Biochemist: The target is coproporphyrinogen III oxidase from Brevibacillus.

Target sequence: MGLTHEFYLTNFPALQETEDMIVLHDDLISYIWDSLNWLPTFNASTKEEHSGLHYHGITLIPKNSAPLFKSIILAWCSLFSLGPQTIELTGRYVIDGDGMGNYEKCFFSKDELVKTLSTLAELLDRVQDDNQCILHHGI

Starting minibinder: MSFKELFEKFKSEAREEFGNRFEISASKDDKYRYLTLEVKGRTYDIQVPAEEFEISLKRLHRNLRRLLN

Predicted starting complex, target first:
């Protein structure tokens, strides 16, 4: 389990952490993780091809993947908009010291969740020049 | 700086800023560095390549600040 995922609008090859960025909670990224695996990406350090994000690492999301990423994010945004004011998501399965297991529950304000996803979609729209990309940091 | 020196520096700086609001331990092998962080009732298990340990500690401090502030 990680803490946060940072997404920066930046330029290749410098890949600087710019002011044009957004932070998403790990609980949210973990919930939608499988859909993010559909994105063609690169390891930002090695430049090797990857699918989706590096959970604890640095991911380069190229311009060509920005439209798919935006579409995925807006689909989740639309789905969460149908929910109640407080959205309960089922997280990871956790086994306690007695060997008994349960699923963690993660709670989001719908308005904050939708706003966060919308803001990420807007950031993705701003990937317009051939040298622009999204830099992702997970930790 | 060595693995131990980097980790102790991180702990000292984080302890000064956040007090006892977190607990952390670290271990390593040839390829990876492992961190176990406990904060706000949750446990976080972090695995990073050995080469990224120093930058990962700086990012971890930044994220602790976001989480605790």
């Amino acid at each position: 389990m990680g803490l946060t995922h940072e997404f920066y609008l930046t330029n290749f090859p410098a890949l600087q952490e710019t002011e044009d960025m957004i932070v998403l909670h790990d609980d949210l990224i973990s919930y939608i993780w499988d859909s993010l695996n559909w994105l063609p990406t690169f390891n930002a350090s090695t430049k090797e091809e990857h699918s989706g994000l590096h959970y604890h690492g640095i991911t380069l999301i190229p311009k060509n993947s920005a439209p798919l990423f935006k579409s995925i994010i807006l689909a989740w945004c639309s789905l969460f908009s149908l929910g109640p004011q407080t959205i309960e998501l089922t997280g990871r399965y956790v086994i306690d010291g007695d060997g008994m297991g349960n699923y963690e529950k993660c709670f989001f304000s719908k308005d904050e969740l939708v706003k966060t996803l919308s803001t990420l979609a807007e950031l993705l729209d701003r990937v317009q020049d051939d040298n622009q990309c999204i830099l992702h940091h997970g930790i | 700086m060595s693995f131990k020196e980097l980790f102790e520096k991180f702990k000292s700086e984080a302890r000064e800023e956040f007090g006892n609001r977190f607990e952390i331990s670290a271990s390593k092998d040839d390829k990876y560095r492992y961190l176990t962080l406990e904060v706000k009732g949750r446990t976080y298990d972090i695995q990073v390549p050995a080469e990224e340990f120093e930058i990962s500690l700086k990012r971890l401090h930044r994220n602790l600040r976001r989480l605790l502030n």

Structural biologist: Binding has not been measured, so every structure and outcome here is a computed prediction.

Biochemist: What does mutating the binder's Arg62 to Val do?

Structural biologist: It gives a poorer predicted binder than the start. Position 62 lies in helix 2, but neither design is placed reliably on the target, so contacts cannot explain the difference.

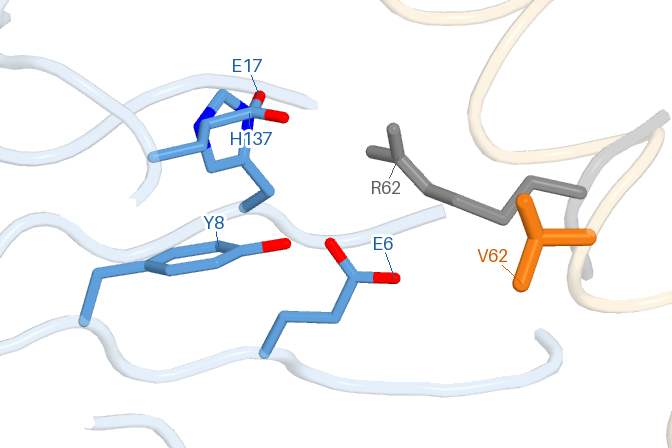
Arg62 to Val, with the old side chain gray, the new one orange, and target Glu6, Tyr8, Glu17 and His137 blue. These views use one predicted model apiece and draw its polar contacts as dashes; the discussion ignores those that don't recur across predictions.

Biochemist: What about Glu38 to Gln, Lys40 to Gly and Glu52 to Ile together?

Structural biologist: That design is a better predicted binder and becomes the parent sequence, the basis for further mutations and comparisons. It settles into a defined position, with loop residue Ile52 against target Ile58. Gln38 in strand 2 and Gly40 in a loop make no consistent target contact. Pairing two hydrophobic side chains plausibly helps, though no single mutation can take the credit.

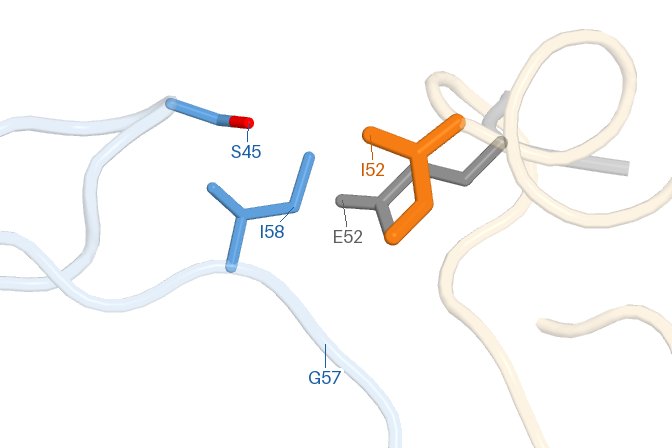
Glu52 to Ile, with target Ser45, Gly57 and Ile58.

Biochemist: And Arg59 to Val, in helix 2?

Structural biologist: A far better predicted binder results, and Val59 is kept. Arg59 forms salt bridges with target Glu6 and Glu17, and both hydrogen-bonds to and rests against target His137. Valine instead nestles against the target's His137 and Ile139, and binder Asn63 also reaches that isoleucine. A compact nonpolar group may let the helix sit more snugly, outweighing the lost salt bridges.

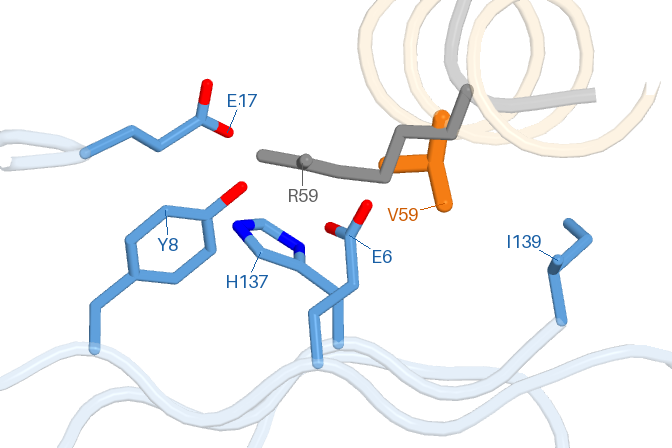
Arg59 to Val, with target Glu6, Glu17, His137 and Ile139.

Biochemist: How does the neighboring Leu60 to Val fare?

Structural biologist: It is a poorer predicted binder, so Leu60 stays. Either side chain touches target Ile139, but binder Asn63 loses its contact there. The shorter residue may shift how the helix lies.

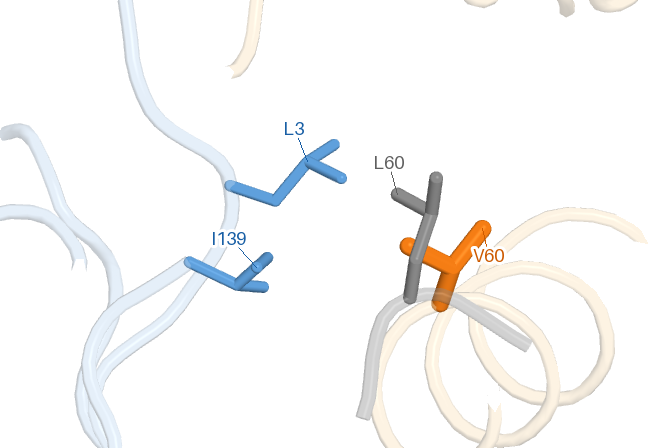
Leu60 to Val, with target Leu3 and Ile139.

Biochemist: Suppose the mutations are Tyr44 to Ala, Gln47 to Arg and Ile52 to Trp?

Structural biologist: Then the design is a far poorer predicted binder, with no dependable placement. In the parent sequence's strand 3, Tyr44 lies against target Met1, Gly2 and Leu3, and Gln47 makes a backbone hydrogen bond to target His56. Ile52 meets target Gly57 and Ile58. Removing one ring or crowding in another could be responsible, but the effects cannot be separated.

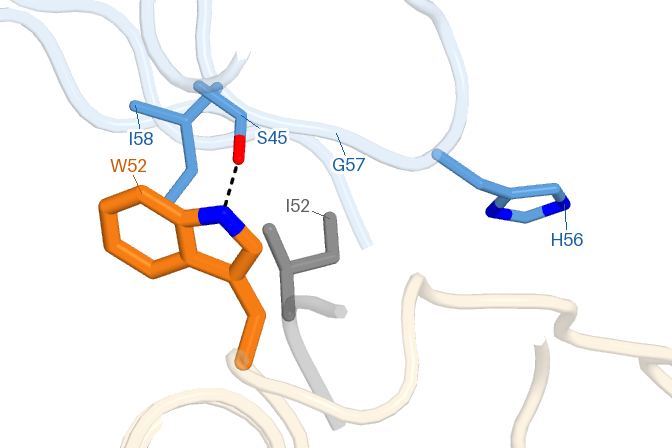
Ile52 to Trp, with target His56, Gly57 and Ile58.

Biochemist: What happens with Asn63 to Met?

Structural biologist: This makes a far poorer predicted binder. From helix 2, Asn63 touches target Leu3, Thr4 and Ile139 and hydrogen-bonds to Thr4. Methionine retains only the packing with Leu3 and Thr4, suggesting that the small polar amide matters. Binder Tyr44 also loses target Gly2, and binder Val48 loses target His56.

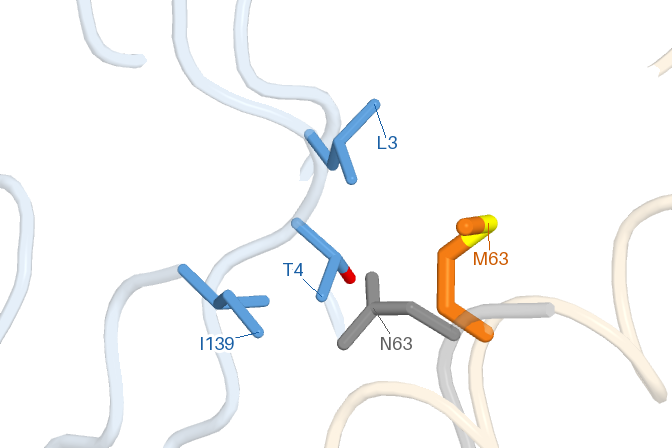
Asn63 to Met, with target Leu3, Thr4 and Ile139.

Biochemist: How about combining Arg42 to Ile, Pro49 to Thr and Val59 to Leu?

Structural biologist: The combination is a far poorer predicted binder, and its position on the target becomes uncertain. In the parent sequence, strand 3 residues Arg42 and Pro49 respectively touch target Met1 and graze target His56, while Val59 fits against target His137 and Ile139. Leucine might be too large there, but either strand mutation could also be the cause.

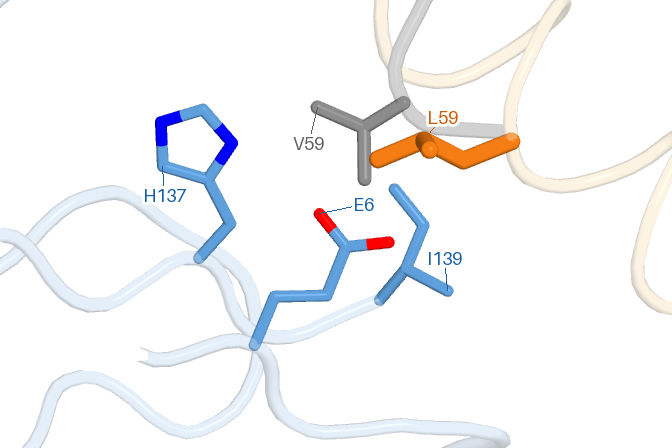
Val59 to Leu, with target Glu6, His137 and Ile139.

Biochemist: And Lys58 to Pro?

Structural biologist: It yields a far poorer predicted binder, although neither residue consistently touches the target. Proline lacks the backbone NH needed for helical hydrogen bonding, so it probably distorts helix 2 right beside Val59.

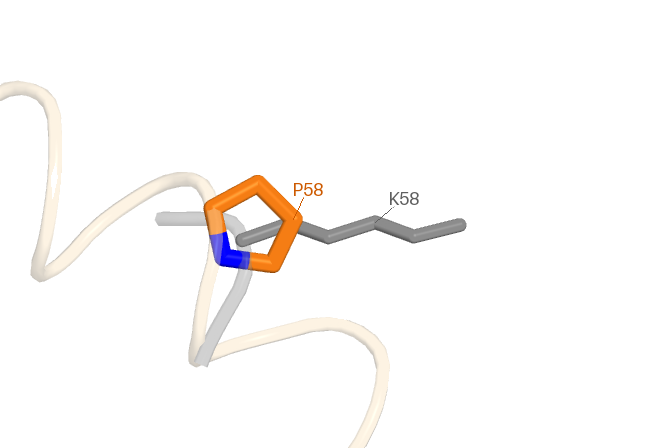
Lys58 to Pro, with no target residue near enough to draw.

Biochemist: What does Arg62 to Trp give?

Structural biologist: A far poorer predicted binder, without a reliable binding arrangement. In the current parent sequence, Arg62 forms salt bridges with target Glu6 and Glu17. A bulky neutral ring cannot supply that charge pairing, which likely explains the loss.

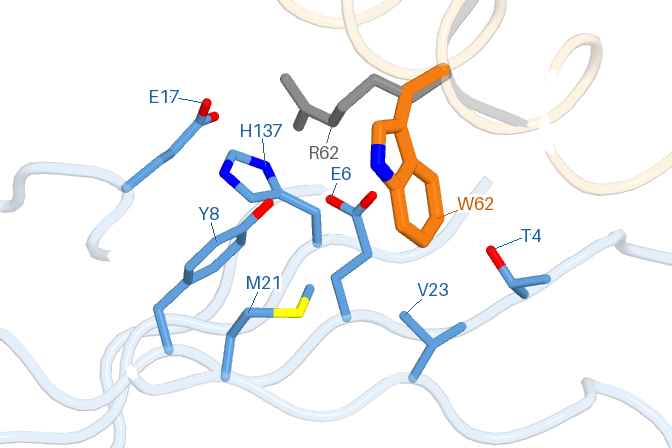
Arg62 to Trp, laid onto the parent's pose, with target Glu6, Tyr8, Glu17 and His137.

Biochemist: What comes of Tyr44 to Arg, Ile55 to Leu and Arg66 to Val?

Structural biologist: Together they make a far poorer predicted binder. Arg44 trades packing on the target's first three residues for salt bridges with its Asp27 and Glu104, but approaches its positively charged Arg92. In helix 2, Leu55 keeps target Ile58 and adds His137, while binder Leu67 gains target Met1. Val66 loses all that arginine provides: a hydrogen bond to target Thr4, a salt bridge to Glu6, and packing against Glu6 and Val23. Those losses and the repulsion may outweigh the gains.

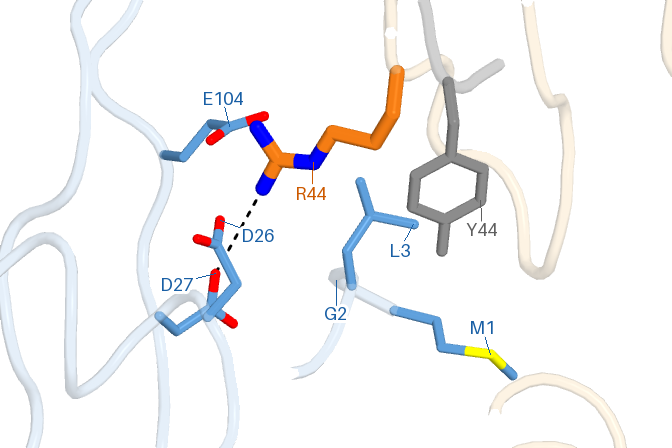
Tyr44 to Arg, with target Met1, Gly2, Leu3, Asp27 and Glu104.

Biochemist: How does Arg62 to Lys compare with the parent sequence?

Structural biologist: It is a far poorer predicted binder and cannot be placed with confidence. Positive charge alone seems insufficient. Arginine's longer reach and broad guanidinium group may be needed to engage both Glu6 and Glu17 on the target.

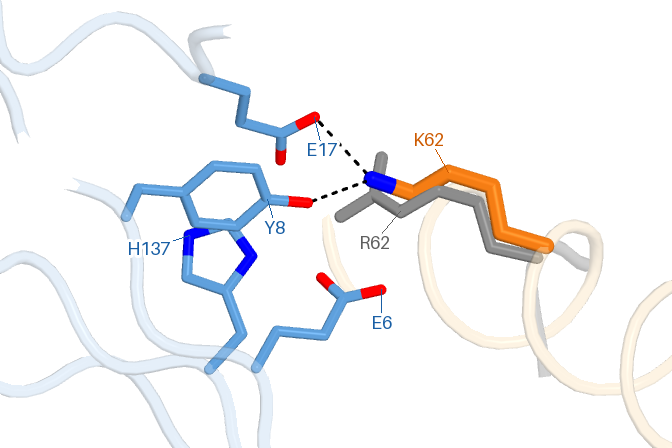
Arg62 to Lys, with target Glu6, Tyr8, Glu17 and His137.

Biochemist: And Ile46 to Glu with Val59 to Ser and Leu67 to Val?

Structural biologist: That design is a far poorer predicted binder, with no clear docking position. In the parent sequence, Ile46 in strand 3 lies against target His56 and Ile139, Val59 meets target His137 and Ile139, and Leu67 only brushes target Leu3. Putting polar groups around that target isoleucine is a plausible problem, though no mutation is isolated.

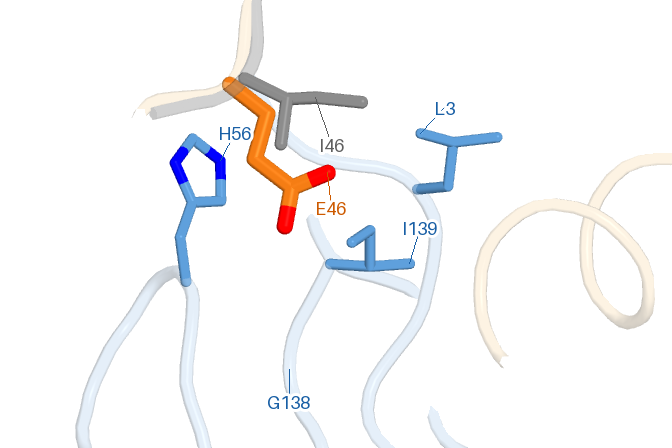
Ile46 to Glu, laid onto the parent's pose, with target Leu3, His56 and Ile139.

Biochemist: What does Arg62 to Val do in the present parent sequence?

Structural biologist: Here it produces a far poorer predicted binder that lacks a settled placement. Valine cannot form arginine's salt bridges to target Glu6 and Glu17. Along with tryptophan and lysine, it points to a specific preference for arginine.

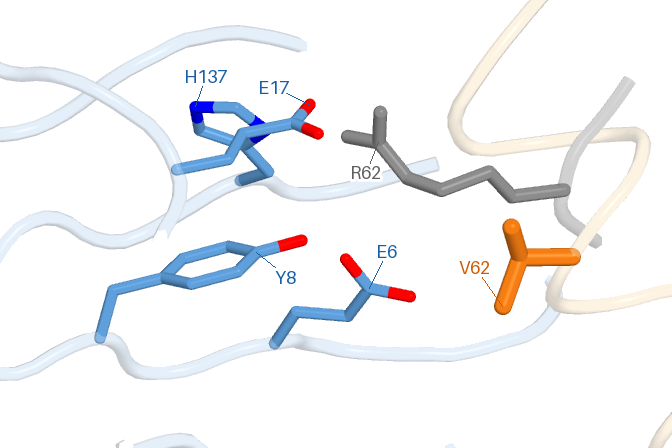
Arg62 to Val, with target Glu6, Tyr8, Glu17 and His137.

Biochemist: What about Ile52 to Leu?

Structural biologist: The design is a far poorer predicted binder. Both isomers touch target Gly57 and Ile58, so the contacts do not explain it. Isoleucine's branching near the backbone may suit this loop.

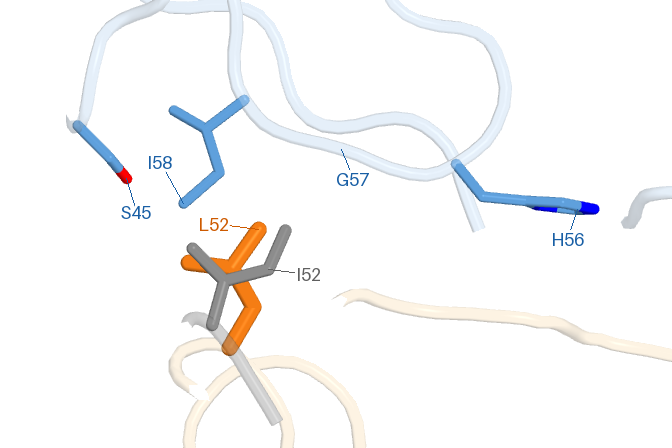
Ile52 to Leu, with target His56, Gly57 and Ile58.

Biochemist: And Leu67 to Ala, near the end of helix 2?

Structural biologist: This is a far better predicted binder and becomes the parent sequence. Leucine only skims target Leu3, and alanine only skims target Met1, Gly2 and Leu3. The clearer changes are in binder strand 3: Tyr44 gains target Ile139, and Asp45 gains a backbone hydrogen bond to target His56. Meanwhile Arg42 and Tyr44 leave target Met1, and Tyr44 leaves target Gly2. Removing bulk may let the strand settle more favorably.

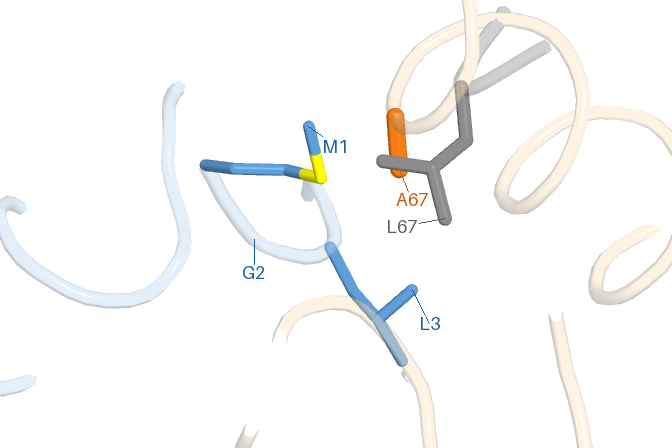
Leu67 to Ala, with target Met1, Gly2 and Leu3.

Biochemist: How does Gly40 to Val turn out?

Structural biologist: It is about as good a predicted binder as the parent sequence, so Gly40 stays. Valine brushes target Gly2, where glycine has no lasting contact, and binder Arg42 comes near the like-charged target Arg92. This loop position appears peripheral.

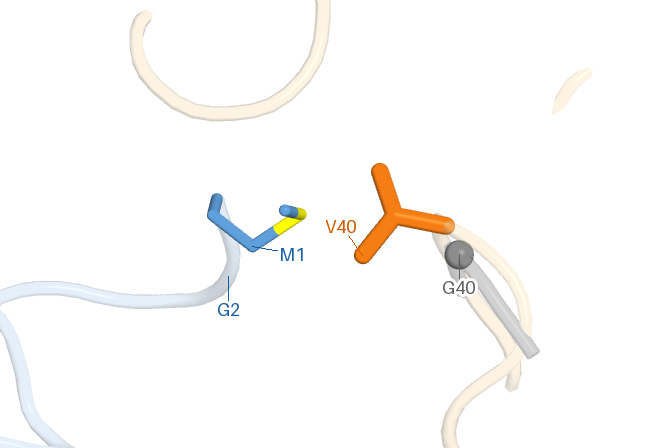
Gly40 to Val, with target Met1 and Gly2.

Biochemist: What of Ile46 to Ala, Arg62 to Phe and Leu68 to Met?

Structural biologist: They give a far poorer predicted binder with no trustworthy placement. Alanine removes most of the side chain that meets target His56 and Ile139, and phenylalanine cannot form salt bridges with target Glu6 and Glu17. Leu68, in helix 2, has no consistent target contact to lose. Judging from the single mutations, losing Arg62 could be enough.

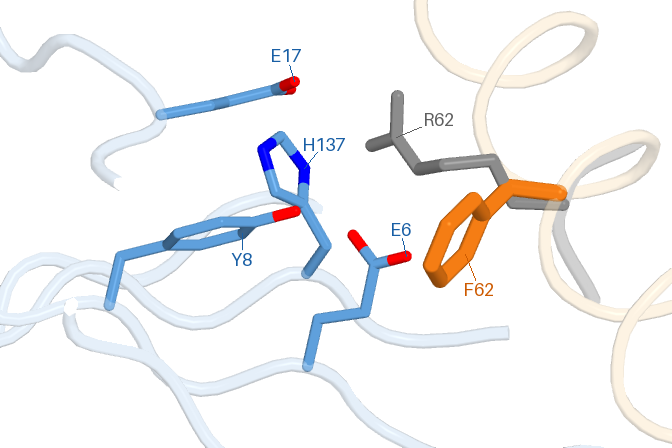
Arg62 to Phe, laid onto the parent's pose, with target Glu6, Tyr8, Glu17 and His137.

Biochemist: Which design comes out best overall?

Structural biologist: The one carrying Glu38 to Gln, Lys40 to Gly, Glu52 to Ile, Arg59 to Val and Leu67 to Ala. It is a far better predicted binder than the start, with a confidently modelled interface.

Its sequence: MSFKELFEKFKSEAREEFGNRFEISASKDDKYRYLTLQVGGRTYDIQVPAEIFEISLKVLHRNLRRALN

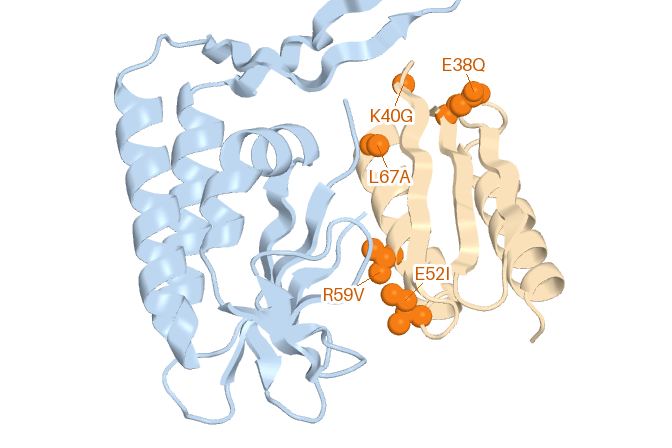
The whole final complex, with the target pale blue, the binder pale orange and side chains that differ from the start as orange spheres.

Biochemist: So what does this target want from a binder?

Structural biologist: The predictions favor closely fitted hydrophobic contacts beside specific polar ones. On helix 2, Arg62 pairs with target Glu6 and Glu17, Asn63 hydrogen-bonds to target Thr4, and Arg66 engages target Thr4, Glu6 and Val23. A compact valine at 59 suits target His137, while Ile52 and Ile55 cover target Ile58.

Along strand 3, Tyr44, Ile46 and Val48 supply aromatic and aliphatic packing across the target's Leu3, Ile139 and His56. Binder Thr43 and Asp45 make backbone hydrogen bonds to target Arg92 and His56 respectively, and binder Arg42 pairs with target Asp27 and Glu104. Preferences on this strand and at 55 and 66 are less certain, since none is mutated alone.

The predictions also favor a small residue at 67 and leucine over valine at 60. They argue against proline within helix 2, methionine at 63, and assuming that a conservative swap is safe, particularly Arg62 to Lys or Ile52 to Leu.